# Designing an antibody Fv against a YgaB family protein

The target was a YgaB family protein from *Bacillus alveayuensis*.

Target sequence: MQSRFDQLVREQLATMEKLLFIQGEMERCQQLQTLLQDDEMIQEVESQISEMRQQLHNIQKTFERQTEEVIKTYQLEHI

Starting Fv, with each chain numbered sequentially: VH: EVQLQQSGPELEKPGASVKISCKASGYSFNYYAMNWVKQSNGKSLEWIGNIIPFVDLISYNQKFKGRATLTVDKSSSTAYMQLKSLTSEDSAVYYCARADRESQSFDYWGQGTTLTVSS VL: DIQMTQSPASLSASVGETVTITCRASKNIDSLLAWYQQKQGKSPQLLVYNANNLAEGVPSRFSGSGSGTQFSLKINSLQPEDFGSYYCQHVSYFKTTFGGGTKLEIK

Predicted complex (target, then binder):
């Protein structure tokens, strides 16, 4: 049986992996955008980047919440 | 080797729902978008949508939005496409297809699942 | 949305002939185009990605060309196994559309 602290840290690390994945996909789309010549296609890719940016924002808020839980739980388990 | 194995044929009534599965093997399932394609009358291809399993990031063709639902089970490397409120117009062959991460072209396809909707 | 117009809808040709199938995009899509072959009773298979790159294992008698709004798939020296349907596709990260298809039949 894992401690509450260990479980929260594993969840936090899993969230970090998702953040890095979305950032990587956004960067790939941004690089594609630099190769496009048509303004309508540039706008379409920008719309896709905006969707990923919203997803990234939501995951960042989850990571912040998890960080607070990890800190709080560490303090309780080491008193 | 990459393989996409789809569930078997479906026979349904108008108004019902269906859920088609696509089990992936031979690659890192979580990191490639899984696409779903409808083929009507053995000819026209229509994109339904895609899902990136690692982050459950989903896009739908506007035509299917609200009726199609894409999900994944990461532990079994299986993608699902659910279609509700069926009509005879939904009778078709449905494919899953993996998108290559660089080109986004569909480099591997499932064998197809035939759906028949009749009264 | 981007519409893909494929022509001809059907084509008859003999083994050994050279054929060309065309695809027109309603907007400039740069080189974001793929071609697929579908043999009767089978799933589609990728032939060409990024307009002019042959997919792994595709014979060199196939070639793709074009950019912007006009694209072509050329098949040199047709073989019996080349008969079937061909589809172009505008490719994007979150959105895609297919052409109407071209059925290539033996004459």
């Amino acid at each position: 049986m894992q401690s509450r602290f260990d479980q929260l840290v594993r969840e936090q690390l899993a969230t970090m992996e998702k953040l890095l994945f979305i950032q990587g996909e956004m960067e790939r789309c941004q690089q594609l955008q630099t190769l496009l010549q048509d303004d309508e296609m540039i706008q379409e890719v920008e719309s896709q980047i905006s969707e990923m940016r919203q997803q990234l924002h939501n995951i960042q808020k989850t990571f912040e919440r998890q960080t607070e839980e990890v800190i709080k739980t560490y303090q309780l388990e080491h008193i | 080797e990459v393989q996409l194995q789809q569930s078997g044929p479906e026979l349904e009534k108008p108004g019902a729902s269906v859920k088609i599965s696509c089990k992936a093997s031979g690659y890192s399932f979580n990191y490639y978008a899984m696409n779903w394609v409808k083929q009507s009358n053995g000819k026209s291809l229509e994109w339904i949508g895609n899902i990136i399993p690692f982050v459950d990031l989903i896009s739908y063709n506007q035509k299917f939005k609200g009726r199609a639902t894409l999900t994944v089970d990461k532990s079994s490397s299986t993608a699902y496409m659910q279609l509700k409120s069926l009509t005879s117009e939904d009778s078709a062959v449905y494919y899953c297809a993996r998108a290559d991460r660089e080109s986004q072209s569909f480099d591997y396809w499932g064998q197809g699942t035939t759906l028949t909707v009749s009264s | 949305d981007i519409q893909m117009t494929q022509s001809p809808a059907s084509l008859s040709a003999s083994v050994g002939e050279t054929v060309t199938i065309t695809c027109r995009a309603s907007k400039n899509i740069d080189s974001l185009l793929a071609w697929y072959q579908q043999k009767q009773g089978k799933s589609p298979q990728l032939l060409v990605y990024n307009a002019n790159n042959l997919a792994e294992g595709v014979p060199s008698r196939f070639s793709g060309s074009g950019s912007g709004t006009q694209f072509s798939l050329k098949i040199n020296s047709l073989q019996p196994e080349d008969f079937g349907s061909y589809y172009c596709q505008h490719v994007s990260y979150f959105k895609t559309t297919f052409g109407g298809g071209t059925k290539l039949e033996i004459k």

All structures and binding effects described here were computed rather than measured, and they may be mistaken.

## Design 1: heavy-chain R101E

The R101E substitution was predicted to destabilize the complex severely. In the starting Fv, heavy-chain Arg101 of CDR-H3 lay against target Phe21 and formed a salt bridge with target Glu25. The variant could not be placed on the target with confidence, but a plausible explanation is that glutamate turned an attraction to Glu25 into a repulsion. The starting Fv remained the working design.

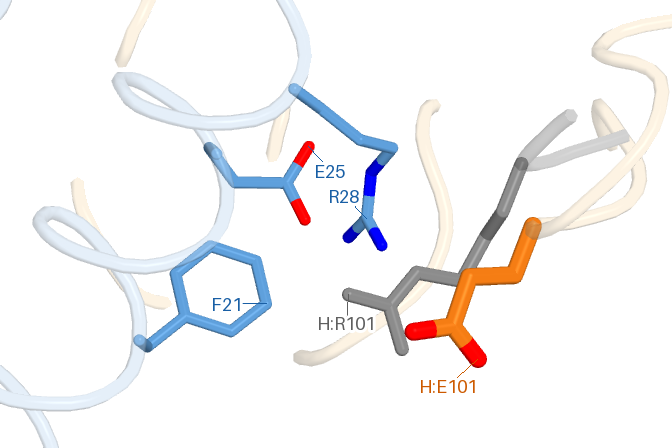
Heavy-chain R101E near target Phe21, Glu25 and Arg28, with the old side chain in gray, the new one in orange and target residues in blue. Throughout, dashed lines are the polar contacts of just the one model drawn; the description keeps to bonds found in a majority of the models.

## Design 2: heavy-chain R101W + light-chain K27H

This pair was also predicted to destabilize the complex greatly, and it was discarded. Tryptophan replaced the flexible arginine beside target Phe21 and Glu25 with a rigid ring system that may have fitted poorly. Light-chain Lys27, in CDR-L1, had only grazed target Glu40. No dependable binding geometry emerged, so the loss could not be assigned to either substitution.

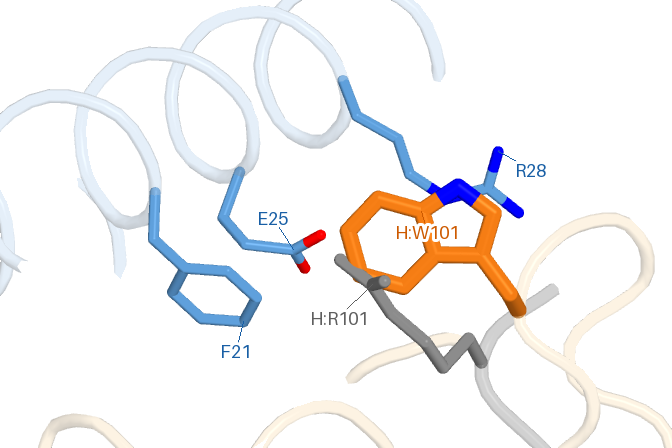
Heavy-chain R101W beside target Phe21, Glu25 and Arg28.

## Design 3: heavy-chain I52N + L57F

Together, I52N + L57F were predicted to destabilize the complex. Both CDR-H2 positions had made hydrophobic contacts, heavy-chain Ile52 with target Phe21 and heavy-chain Leu57 with target Met52. A polar asparagine may have covered the phenyl ring poorly, or the larger phenylalanine may have crowded the methionine. The variant's placement was too uncertain to decide, and neither substitution was kept.

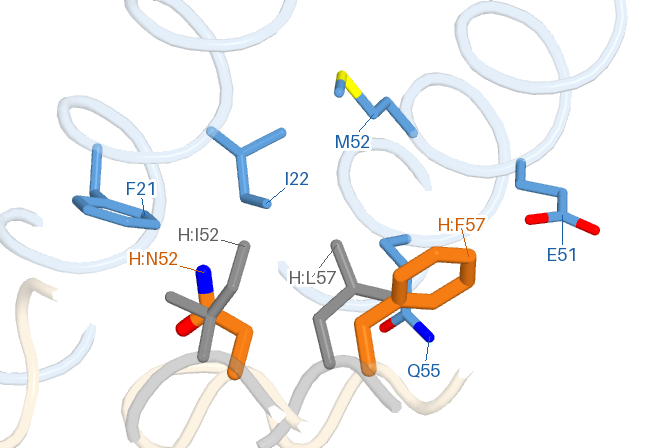
Heavy-chain I52N + L57F with target Phe21, Ile22, Glu51, Met52 and Gln55.

## Design 4: light-chain S92L

The single substitution S92L was predicted to stabilize the complex. Light-chain Ser92, in CDR-L3, had no lasting contact with the target, whereas leucine reached Glu44 and Val45 on a target helix. The gain probably came from burying nonpolar surface, since leucine can cover both a valine and the methylene groups of a glutamate. This variant became the working design.

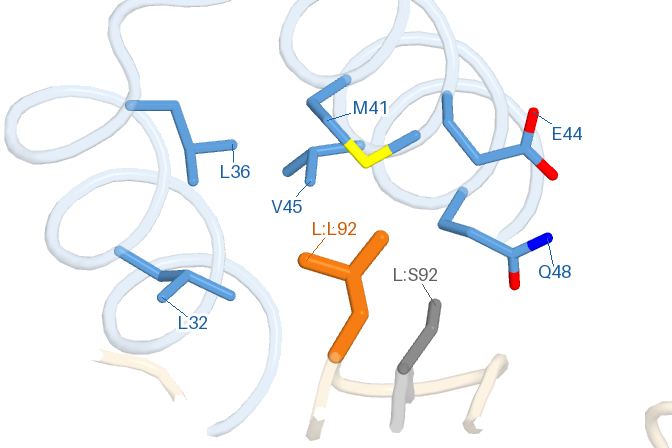
Light-chain S92L among target Leu36, Met41, Glu44 and Val45.

## Design 5: light-chain D30W + Y93F

A large destabilization was predicted for D30W + Y93F. Light-chain Tyr93 had hydrogen-bonded to target Glu25 and rested against target Cys29, while light-chain Asp30 only brushed target Leu35. Phenylalanine lacks the hydroxyl for that hydrogen bond, and tryptophan adds considerable bulk to CDR-L1. Either could have been responsible, as the variant had no reliable modelled position. The working design was unchanged.

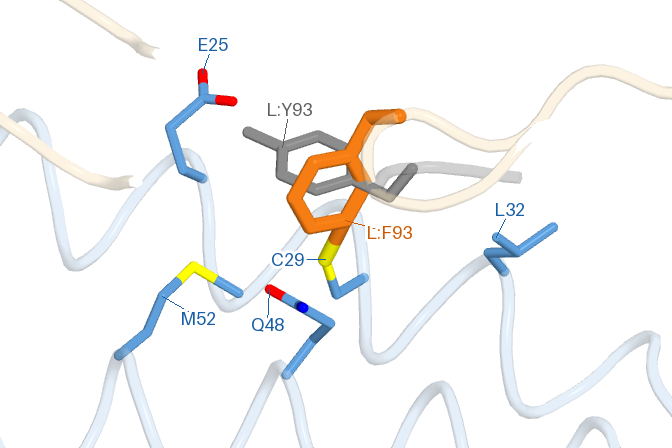
Light-chain Y93F near target Glu25, Cys29, Gln48 and Met52.

## Design 6: heavy-chain F54L + S59Q

These CDR-H2 substitutions were predicted to stabilize the complex. Heavy-chain Leu54 preserved the contacts that phenylalanine had made with target Glu17, Lys18 and Phe21. Heavy-chain Gln59 formed a hydrogen bond to target Glu51, which the shorter serine had not reached.

Elsewhere, heavy-chain Tyr31 gained a hydrogen bond to target Glu17, heavy-chain Arg101 settled against target Phe21, and light-chain Asp30 met target Leu36, although light-chain Lys95 lost its packing against target Glu44. These shifts suggest that the Fv seated itself a little differently. Both substitutions entered the working design, with their separate contributions unknown.

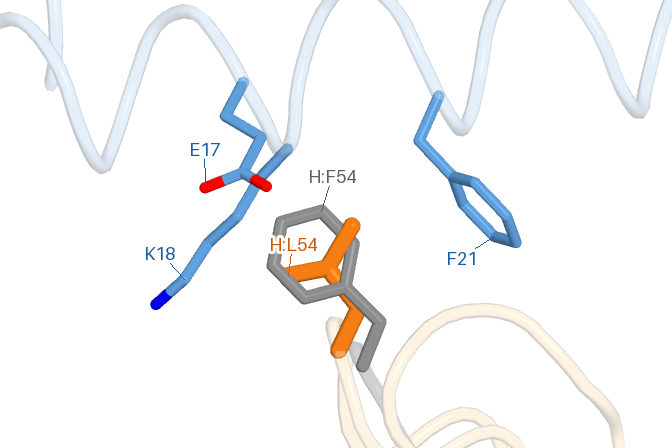
Heavy-chain F54L against target Glu17, Lys18 and Phe21.

## Design 7: heavy-chain L54R + light-chain F94W

The complex was predicted to be strongly destabilized by L54R + F94W. Arginine put a positive charge where heavy-chain Leu54 had touched target Glu17, Lys18 and Phe21, and repulsion from the lysine may have outweighed attraction to the glutamate. Tryptophan enlarged light-chain residue 94, which already lay against target Gln48 and Met52. No trustworthy structure was available to test either explanation, and the pair was dropped.

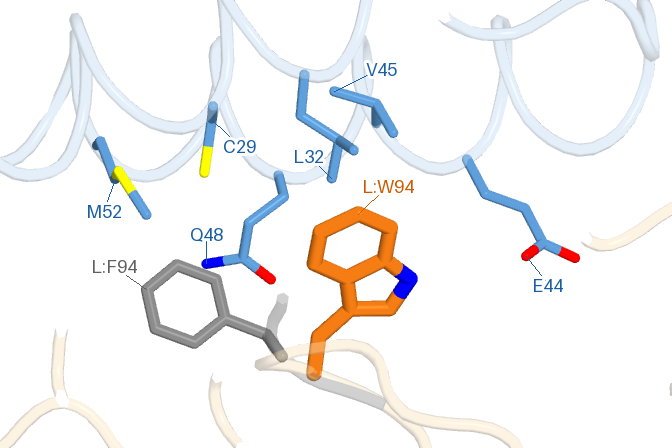
Light-chain F94W near target Val45, Gln48 and Met52.

## Design 8: heavy-chain L54I + E102L

The combination L54I + E102L was predicted to destabilize the complex and was not retained. Heavy-chain Ile54 still touched target Glu17 and Phe21 but no longer Lys18, perhaps because isoleucine branches closer to the backbone than leucine does. In CDR-H3, Glu102 had formed a salt bridge with target Arg28, which its leucine replacement scarcely touched. Each substitution thus removed an interaction that could have mattered.

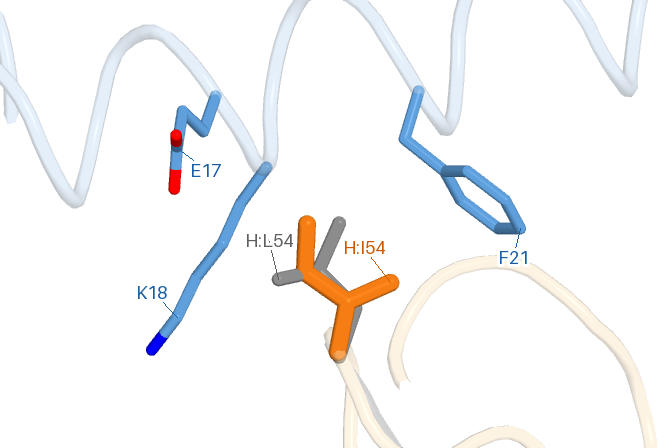
Heavy-chain L54I beside target Glu17, Lys18 and Phe21.

## Design 9: light-chain D30S + F94Q

With D30S + F94Q, the prediction was a more stable complex. Light-chain Asp30 had leaned on target Leu36, whereas serine hydrogen-bonded to the backbone of target Leu35. A small neutral residue may suit this leucine-rich spot better than a carboxylate. Light-chain Gln94 gave up the phenylalanine's packing with target Gln48 and Met52, and only skimmed target Glu25 and Gln48.

Within the light chain, Leu92 gained contact with target Leu36 and Lys95 regained its packing against target Glu44, while Lys27 and Tyr93 lost packing against target Glu40 and Glu25, respectively. The benefit could not be traced to one substitution, and both joined the working design.

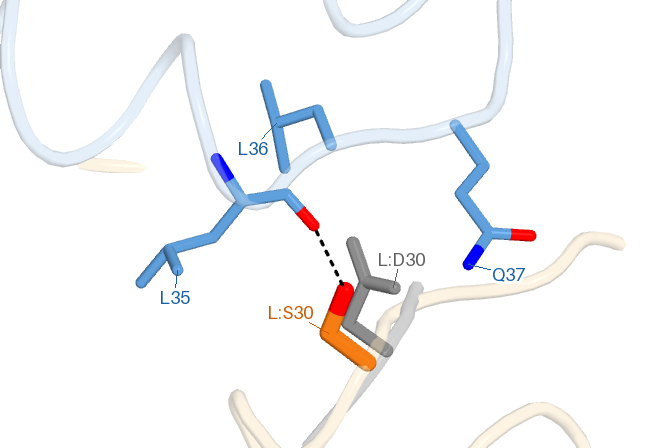
Light-chain D30S next to target Leu35, Leu36 and Gln37.

## Design 10: heavy-chain S28D

S28D was predicted to leave the stability of the complex essentially unchanged. Neither serine nor aspartate at this CDR-H1 position made steady contact with the target, so the added charge presumably faced solvent. The working design kept its serine.

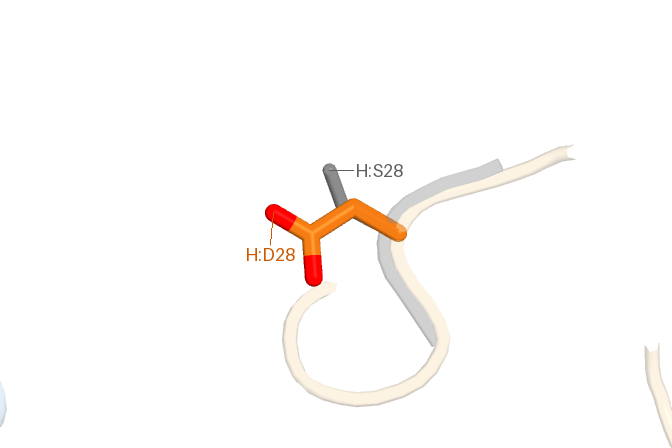
Heavy-chain S28D, with no target residue close enough to be drawn.

## Design 11: heavy-chain Y31K + Q59S

Little change in stability was predicted for Y31K + Q59S. Heavy-chain Lys31 replaced the tyrosine's hydrogen bond to target Glu17 with a salt bridge and still lay against target Phe21. Returning heavy-chain residue 59 to serine removed the hydrogen bond to target Glu51. Either both effects were small or they offset each other, and the pair was not adopted.

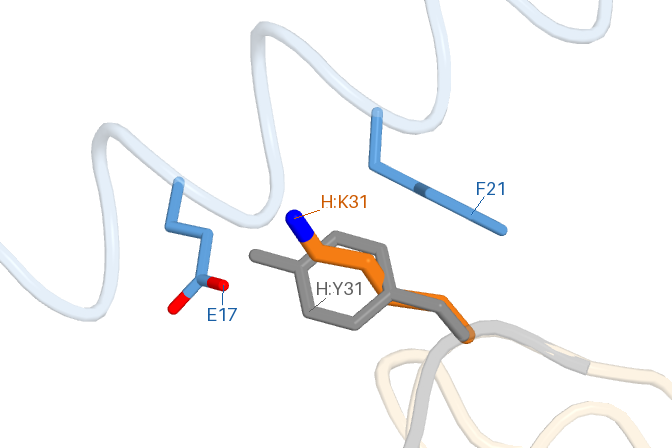
Heavy-chain Y31K with target Glu17 and Phe21.

## Design 12: heavy-chain Q59Y + R101I

This variant was predicted to be about as stable in complex as the working design, which it did not replace. Heavy-chain Tyr59 exchanged the hydrogen bond to target Glu51 for packing against target Gln48 and Glu51. Heavy-chain Ile101 made only glancing contact with target Arg28, losing arginine's contact with target Phe21, its salt bridge to Glu25 and its backbone hydrogen bond with Arg28.

The salt bridge was therefore dispensable in this setting, though the tyrosine may have compensated. Designs 1 and 2 may have suffered more from the charge or bulk introduced than from the loss of arginine itself.

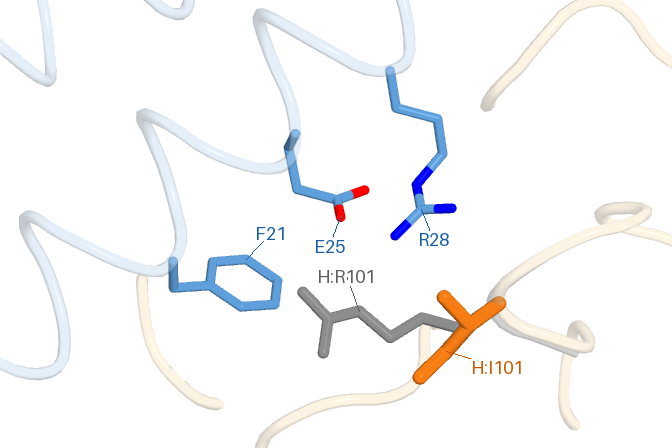
Heavy-chain R101I near target Phe21, Glu25 and Arg28.

## Design 13: light-chain L92S + Q94F

Restoring these two starting residues was predicted to destabilize the complex. Light-chain Leu92 had by now nestled among target Leu36, Met41, Glu44 and Val45, and serine held none of these contacts. Light-chain Phe94 packed against target Cys29, Val45, Gln48 and Met52, far more extensively than glutamine, yet the pair still lost ground. Together with design 4, this pointed to the value of Leu92. The working design stood.

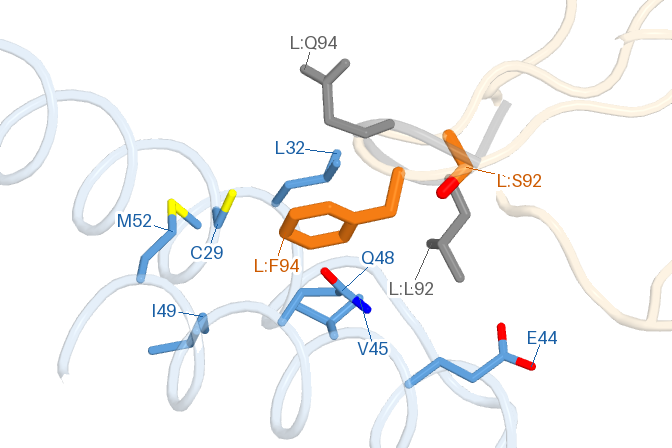
Light-chain L92S + Q94F with target Cys29, Glu44, Val45, Gln48 and Met52.

## Design 14: light-chain L92K + K95Q

L92K + K95Q was predicted to destabilize the complex. The salt bridge to target Glu44 passed from light-chain residue 95 to the new Lys92, and Gln95 made no persistent contact. The leucine's hydrophobic packing disappeared, and light-chain Tyr93 lost its hydrogen bond to target Glu25 along with its contacts to target Cys29 and Met52. Relocating the charge apparently could not make up for these losses, and the variant was set aside.

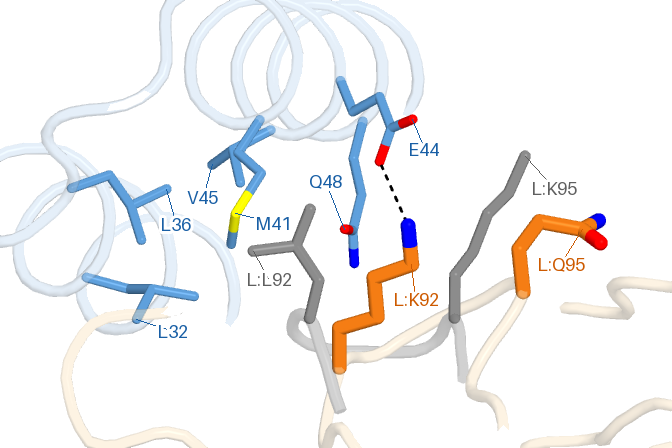
Light-chain L92K + K95Q near target Leu36, Met41, Glu44 and Val45.

## Design 15: heavy-chain I52F + L54Y

These two aromatic substitutions were predicted to destabilize the complex markedly. Heavy-chain Phe52 lost the isoleucine's contact with target Phe21 and only grazed target Glu25, although heavy-chain Tyr54 kept the same partners as leucine. Heavy-chain Tyr31 came away from target Glu17, and light-chain Leu92 traded contact with target Glu44 for target Leu32. The larger rings may have crowded the surface around Phe21 and shifted the Fv. Neither was carried forward.

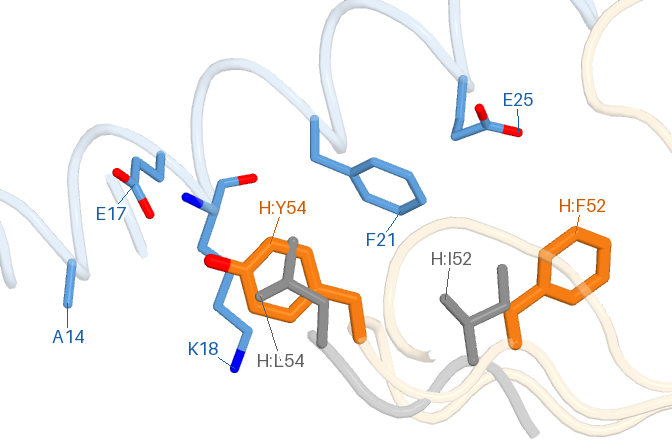
Heavy-chain I52F + L54Y with target Glu17, Lys18, Phe21 and Glu25.

## Design 16: heavy-chain L54I + light-chain S30D

Destabilization was again predicted, this time for L54I + S30D. As in design 8, heavy-chain Ile54 missed target Lys18. Light-chain Asp30 lay against target Leu36 in place of the serine's hydrogen bond to the target Leu35 backbone. Light-chain Leu92 also lost contact with target Leu36, and heavy-chain Val55 lost a backbone hydrogen bond with target Gln55. Either substitution could have contributed, and the working design kept Leu54 and Ser30.

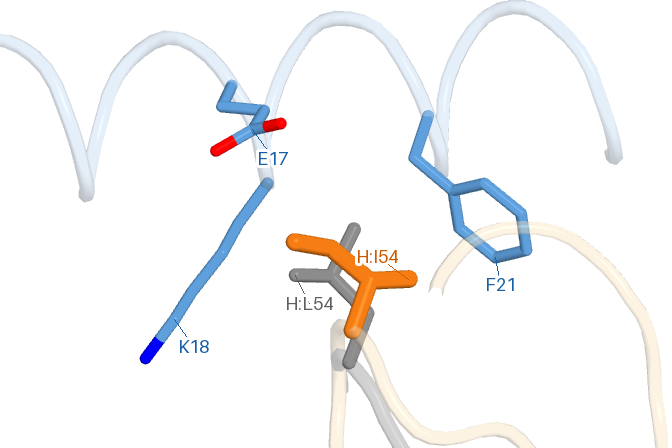
Heavy-chain L54I against target Glu17, Lys18 and Phe21.

## Design 17: light-chain N28P + I29V

No appreciable change in stability was predicted for N28P + I29V. Light-chain Asn28 had hydrogen-bonded to Gln37 in the target loop, whereas proline only brushed target Asp38 and Met41. Light-chain Val29 preserved the isoleucine's contact with target Met41, but light-chain Ser30 lost its hydrogen bond to the target Leu35 backbone. The contacts did not explain why these losses cost so little. The pair was not adopted.

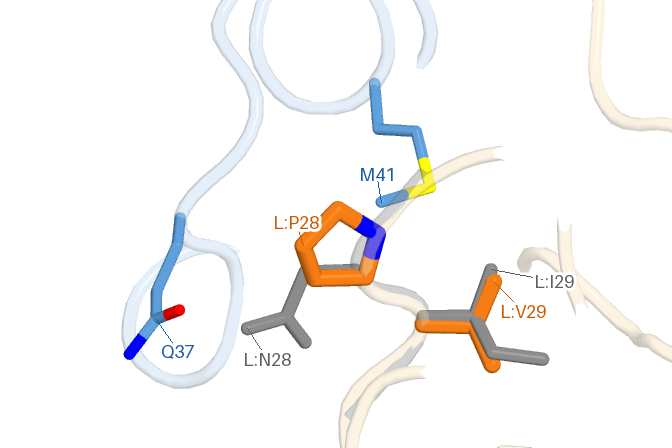
Light-chain N28P + I29V beside target Gln37 and Met41.

## The final design and what the predictions favor

The best Fv overall was design 9, which carried heavy-chain F54L + S59Q and light-chain D30S + S92L + F94Q. Its interface was modelled with confidence, and its complex was predicted to be far more stable than the starting one.

Final sequence: VH: EVQLQQSGPELEKPGASVKISCKASGYSFNYYAMNWVKQSNGKSLEWIGNIIPLVDLIQYNQKFKGRATLTVDKSSSTAYMQLKSLTSEDSAVYYCARADRESQSFDYWGQGTTLTVSS VL: DIQMTQSPASLSASVGETVTITCRASKNISSLLAWYQQKQGKSPQLLVYNANNLAEGVPSRFSGSGSGTQFSLKINSLQPEDFGSYYCQHVLYQKTTFGGGTKLEIK

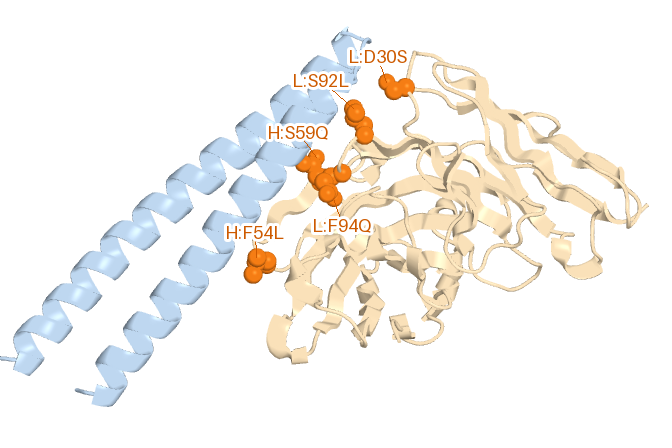
The final complex, with the target in pale blue, the Fv in pale orange and the side chains that differ from the start as orange spheres.

In the heavy chain, the predictions favored medium-sized aliphatic residues around target Phe21, supplied by Ile52, Leu54 and Val55, with Leu57 against target Met52. Leucine at position 54 reached target Lys18 where isoleucine did not. Tyr31 or Lys31 could engage target Glu17, and position 59 accepted several side chains. Arg101 complemented target Glu25, although isoleucine was tolerated alongside Tyr59.

In the light chain, the clearest preference was for leucine at position 92, covering the patch formed by target Leu36, Met41 and Val45. The favored arrangement also had Tyr93 hydrogen-bonded to target Glu25, Lys95 paired with target Glu44, a small neutral residue at position 30, and glutamine at position 94.

The predictions argued most directly against a negative charge at heavy-chain 101 and against serine at light-chain 92. Evidence from paired substitutions also discouraged lysine at light-chain 92, asparagine or phenylalanine at heavy-chain 52, arginine, tyrosine or isoleucine at heavy-chain 54, removal of heavy-chain Glu102 or the light-chain Tyr93 hydroxyl, and tryptophan at heavy-chain 101 or light-chain 30 and 94.